# A nanobody against a bacterial glutaredoxin

The target is a glutaredoxin from a Gammaproteobacteria bacterium, and the binder is a 118-residue nanobody. All structures here are computed, as is every judgment that a substitution helps, hurts or spares binding; nothing is measured.

Target sequence: MQTKFKVVVYGTKWCIYCIAARRLLKNKKIKYENIIVSNANKRKELELLSGGKTVPQIFINSKPIGGFDQLLSLEENGFLESMLEKS

Starting design: QVKLEESGGGLVQAGGSLRLSCAASGSVDAIDIVGWFRQAPGKEREFVADITLGDGSTYYADSVKGRFTIYRDNYKNTVYLQMNSLKPEDTAVYYCNALILETVQIYWGQGTQVTVSS

Predicted starting complex, target first:
Amino acid sequence: MQTKFKVVVYGTKWCIYCIAARRLLKNKKIKYENIIVSNANKRKELELLSGGKTVPQIFINSKPIGGFDQLLSLEENGFLESMLEKS
Amino acid sequence: QVKLEESGGGLVQAGGSLRLSCAASGSVDAIDIVGWFRQAPGKEREFVADITLGDGSTYYADSVKGRFTIYRDNYKNTVYLQMNSLKPEDTAVYYCNALILETVQIYWGQGTQVTVSS
């Protein structure tokens, strides 16, 4: 996966957990790439990249971390900022 | 799976030093990040420092930079927090935590009390 963003969110525009993930990132002022999975081929490619079958699928530093629940867990347990700020 | 045990807390005069230990047991080879947090009475738990075990990179809260150092002992599965120039506002229960990034599993210790008297 090639991107200039440390955080990439794959999902759909109106999925409630996709909206929640994007809101969390915006509230924390974390820049991210938003990629809409619009067809079955793109969905299959995402499954191969992430290992997951649902949306959202979230990548941090090119590593799949899972969906909204995992993102929230990282934030609530104090890992999200440090993962993004380390050099 | 992973168990964390903090130690090294106690009572110390302002300006003094303490070294906290976070000893890990269980599936320790999978741990990616170990961190320290603290919670004073009536306050929210706050980040202190963490270390990425793979490359040794560290990250510190602004309030402790230059006074606290986090480091690891590769042979003892232990991460230390050296706390120097302690101030009464450093008084808190200190907790360590650990992240296994592959599965996003997070573990917390039980905490150790640090009390800095003026």

Residues are numbered sequentially along each chain, not by an antibody scheme.

The starting design sits against a helical face of the target. Binder residues I33, L99, L101, V104 and I106 cover a largely hydrophobic patch around target L74, F79 and M83. In CDR2, D50, T52 and Y59 meet a polar stretch from target E81 to K86, while binder N97 and W108 hydrogen-bond to target N77.

## V104A

Binder V104, in CDR3, rests against target Q70 and L74. Trimming it to alanine is expected to weaken the complex. The mutant cannot be placed reliably, perhaps because this design depends on the lost methyl groups.

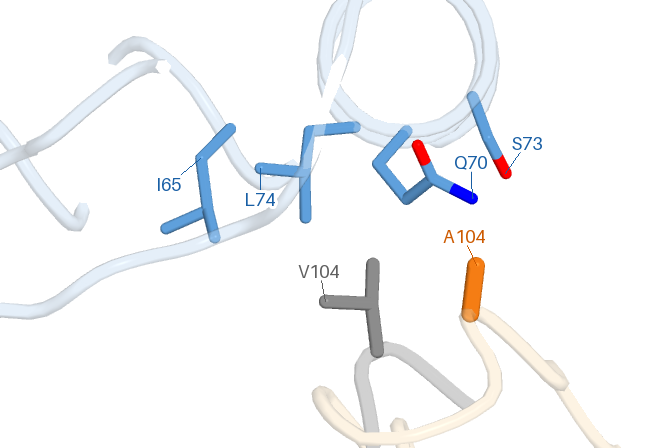
V104A near target I65, Q70, S73 and L74, with the old side chain gray, the new one orange and target residues blue. These views use one predicted model apiece and draw its polar contacts as dashes; the text goes by what most predictions agree on, which may be fewer bonds.

## Y59Q

Binder Y59 hydrogen-bonds to target E81 and lies across E81, S82, E85 and K86. Compared with the starting design, Y59Q is predicted to reduce affinity sharply. No dependable pose emerges; glutamine may be a poor replacement for the ring's broad packing surface.

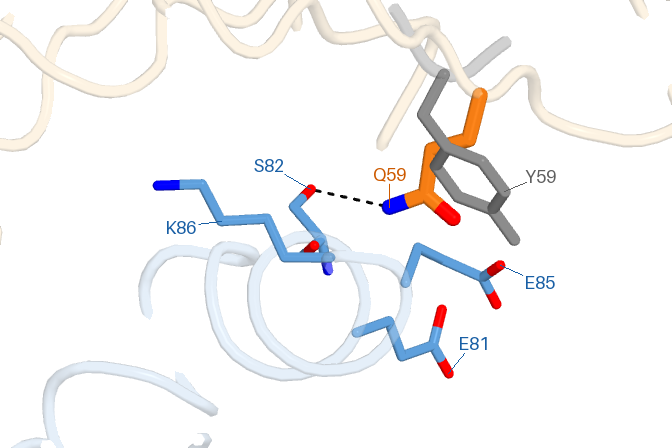
Y59Q with target E81, S82, E85 and K86.

## D55L and V104A

This mutant pairs a substitution at D55, a CDR2 residue without steady target contact, with loss of the valine touching target Q70 and L74. For predicted binding, the pair is very harmful. Its placement is uncertain, and the loss exceeds that of V104A alone, which suggests that D55L contributes.

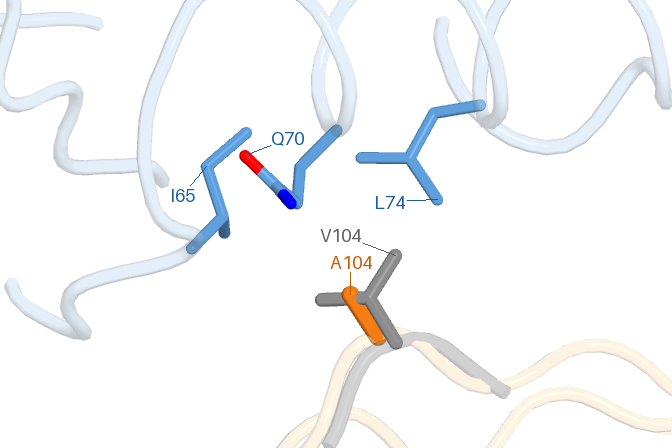
V104A in the double mutant, with target I65, Q70 and L74.

## D55L

Here only the non-contacting D55 changes, to leucine. The modelled hold on the target becomes far looser, with no reliable pose. D55L is thus damaging by itself, for reasons the contacts do not explain.

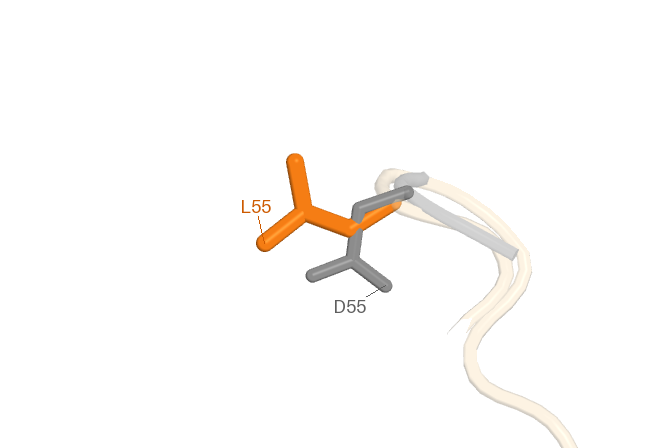
D55L laid onto the earlier design's pose, with no target residue close enough to draw.

## I33M and T103R

I33, in CDR1, touches target F79, while T103, in CDR3, has no regular partner. Together, I33M and T103R are expected to strengthen the complex, and this mutant becomes the best design so far.

M33 still meets F79. R103 hydrogen-bonds to the backbone of target S50, and its own backbone bonds to that of P64. Binder D32 gains a salt bridge to target K63, and CDR2 trades polar links to K86 for hydrogen bonds to K4. The wider footprint may explain the gain, though neither substitution can be credited alone.

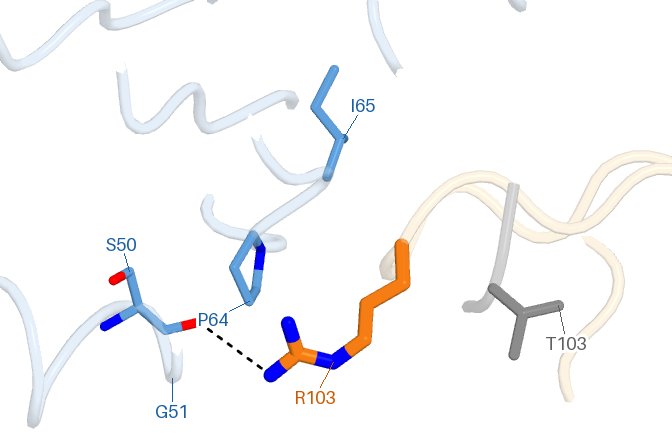
T103R with target S50, G51, P64 and I65.

## D32S and Y59R

Binder D32 now pairs with target K63, and Y59 lies against E81, S82 and K86. Relative to the best design so far, D32S with Y59R is predicted to reduce affinity.

R59 gains a hydrogen bond to S82 and a salt bridge to E85, but S32 loses touch with the target, and the CDR2 bonds to K4 disappear. These losses may outweigh the gains; the two substitutions cannot be separated.

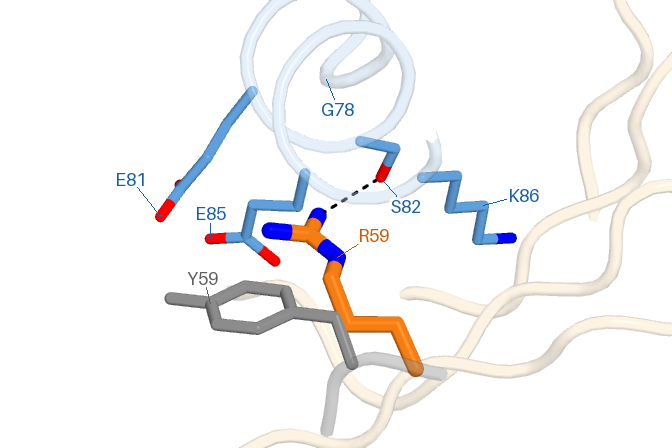
Y59R with target G78, E81, S82, E85 and K86.

## Y59L

Leucine replaces the tyrosine lying against target E81, S82 and K86. For predicted binding, this is of little consequence, and the tyrosine stays. L59 touches the same residues, so an aromatic ring appears dispensable in this design.

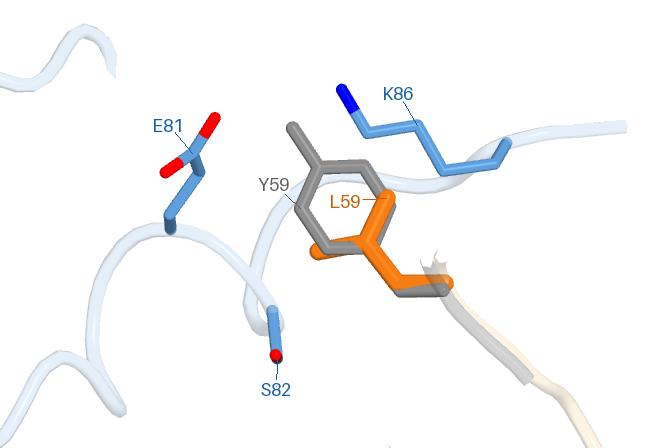
Y59L with target E81, S82 and K86.

## V104F

V104, now touching target I65 as well as Q70 and L74, becomes phenylalanine. The computed grip loosens, and the mutant finds no convincing pose. The ring is probably too large for this spot.

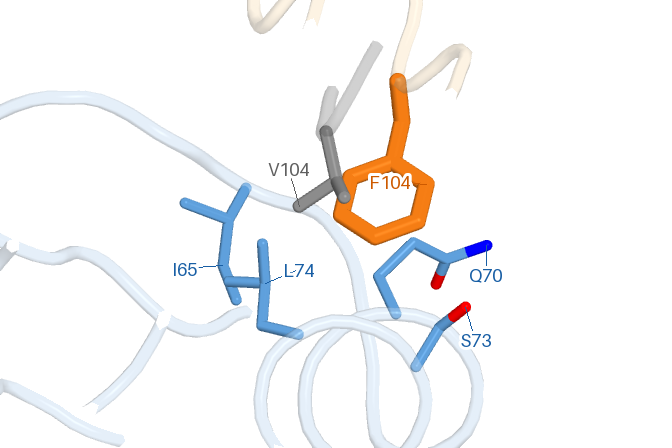
V104F with target I65, Q70, S73 and L74.

## R103I and V104S

R103 bonds to the backbone of target S50 and P64, and V104 contacts I65, Q70 and L74. R103I with V104S is expected to weaken the complex greatly. With the pose unresolved, either substitution could be responsible: one removes a side-chain hydrogen-bond donor, and the other puts a hydroxyl beside nonpolar surface.

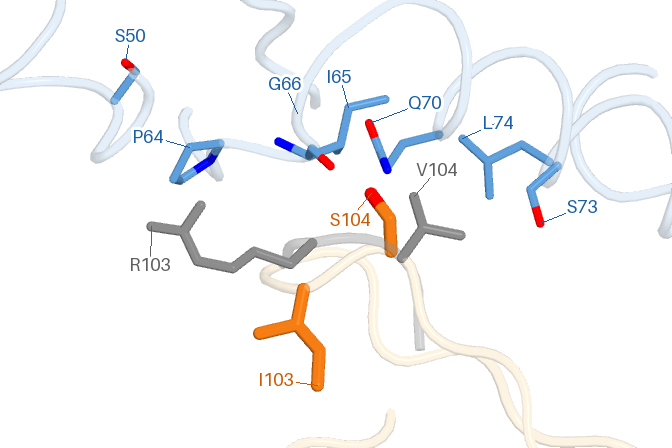
R103I and V104S laid onto the earlier design's pose, with target S50, P64, I65, G66, Q70, S73 and L74.

## Y59K and R103G

These substitutions replace the ring beside target E81, S82 and K86 and the arginine bonded to S50 and P64. The pair is predicted to preserve affinity, and the best design so far is retained.

K59 hydrogen-bonds to the backbone of target E81 and L84. G103 loses the S50 bond but keeps the backbone link to P64. That link may matter more than the arginine side chain, although K59 or a new salt bridge from binder D50 to target K4 could be compensating.

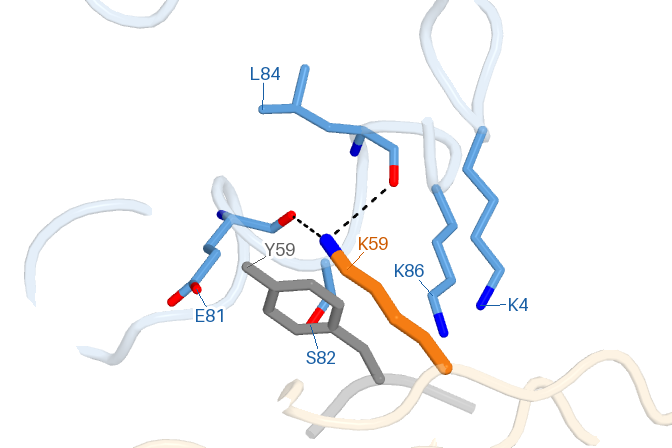
Y59K with target K4, E81, S82, L84 and K86.

## R103I

Isoleucine alone replaces the arginine that bonds to target S50 and P64. The predicted effect on binding is very harmful, enough to account for the result with V104S, and no trustworthy pose is found. Since glycine is tolerated alongside K59, a bulky, β-branched side chain may be hindering the backbone's approach to P64. The starting threonine, also β-branched, lacked that bond too.

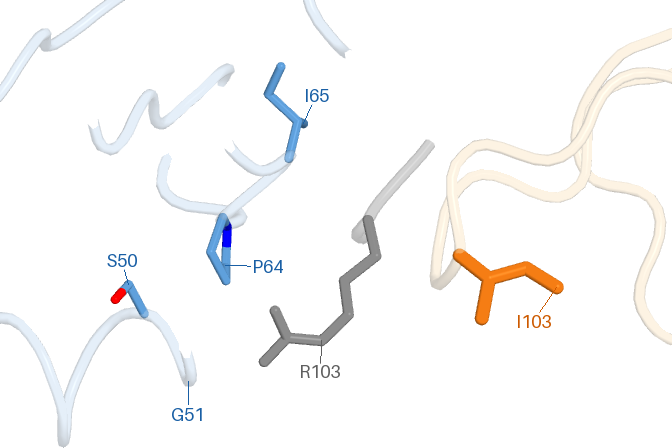
R103I with target S50, G51, P64 and I65.

## I106F

I106, late in CDR3, touches target N77 and F79. With phenylalanine there, the modelled hold is neither tighter nor looser, and isoleucine is kept. F106 also reaches S73 and L74, so the site seems to have room for a ring without rewarding it.

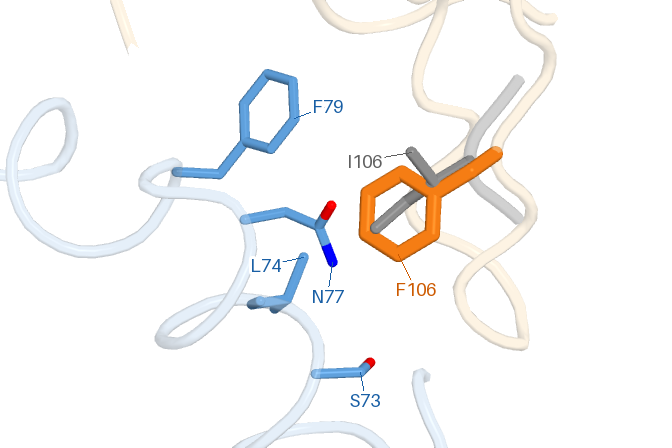
I106F with target S73, L74, N77 and F79.

## V104A alongside M33 and R103

In the best design so far, V104 contacts target I65, Q70 and L74. Here alanine is expected to strengthen the complex, and the mutant takes over as best.

A104 keeps Q70 and L74 but gives up I65. The same substitution hurt the starting design, so context matters. With the neighboring backbone now tied to P64, a smaller side chain may let the loop settle more comfortably.

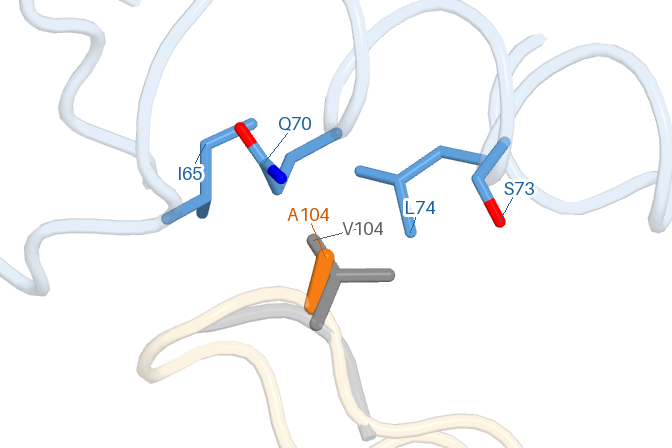
V104A with target I65, Q70, S73 and L74.

## D50R and L99R

Binder D50 hydrogen-bonds to target S82, and L99 sits against L74 and F79. Arginine at both positions is predicted to reduce affinity drastically, leaving no credible pose. R99 would push a charge into the hydrophobic patch, and R50 would put a positive charge near target K4 and K86. Either could be the cause.

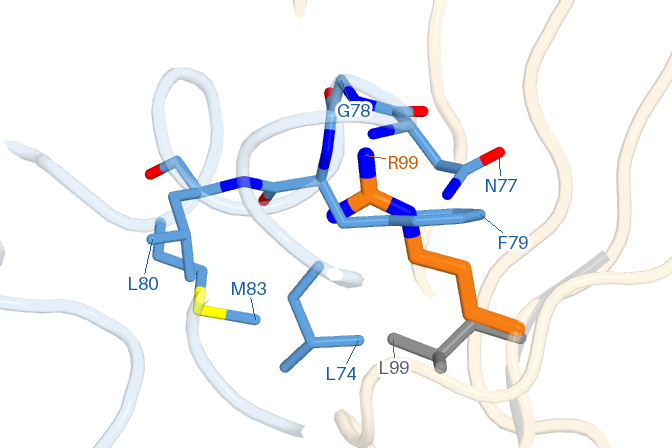
L99R laid onto the earlier design's pose, with target L74, N77, G78, F79, L80 and M83.

## D55E

Binder D55, which only grazes target K4, is lengthened to glutamate. Predicted binding is essentially unaffected, and aspartate remains. E55 finds no steady partner, and binder T52 loses its bond to K4. Set beside D55L, this suggests that an acidic or polar residue suits the position.

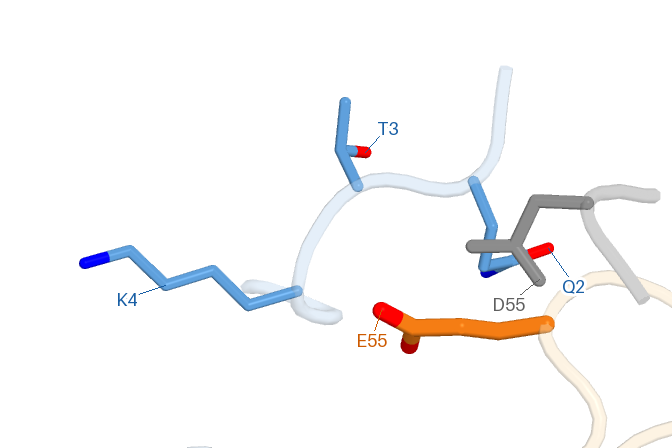
D55E with target Q2, T3 and K4.

## V34T

V34, in CDR1, has no steady contact with the target. Exchanging it for the similarly shaped threonine makes the computed hold far tighter, giving a new best design.

T34 has no lasting target contact either. Its neighbor M33 now reaches target M83, while binder T52 loses its bond to K4. A subtle repositioning of CDR1 is plausible, but the contacts do not explain so large a gain.

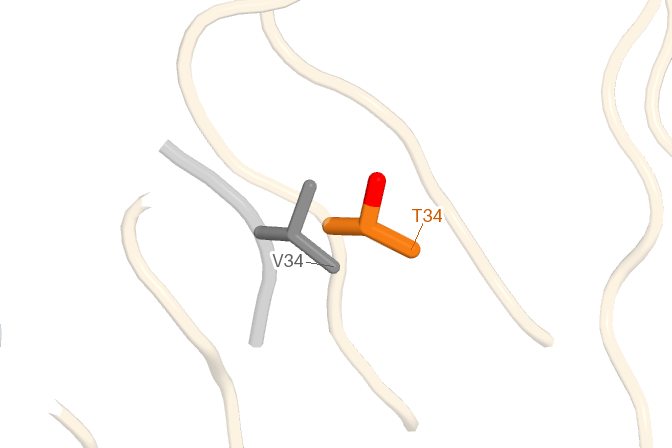
V34T, with no target residue close enough to draw.

## What the target wants from a binder

The best design overall carries I33M, V34T, T103R and V104A. It has a confidently modelled interface and is predicted to bind far better than the starting design.

Final design: QVKLEESGGGLVQAGGSLRLSCAASGSVDAIDMTGWFRQAPGKEREFVADITLGDGSTYYADSVKGRFTIYRDNYKNTVYLQMNSLKPEDTAVYYCNALILERAQIYWGQGTQVTVSS

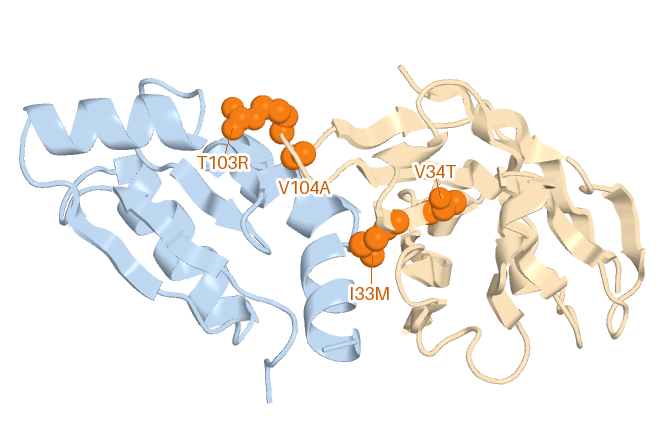
The final complex, with the target pale blue, the binder pale orange and side chains that differ from the start as orange spheres.

The predictions favor nonpolar side chains at binder positions 33, 99, 101 and 106, covering the patch around target L74, F79 and M83. At its edge, they favor a backbone bond from position 103 to target P64, with arginine reaching S50, followed by a small alanine at 104 once M33 and R103 are present. Threonine is preferred to valine at 34, apparently acting indirectly.

Around the rim, the final model pairs binder D32, D50 and D55 with target K63, K86 and K4, respectively, which argues for keeping these positions acidic. Position 59 lies along the target's E81–K86 stretch, where leucine can stand in for tyrosine.

The predictions disfavor leucine at 55, isoleucine at 103, phenylalanine at 104 and, at least in the starting design, glutamine at 59. They also count against D32S with Y59R and against arginines at both 50 and 99.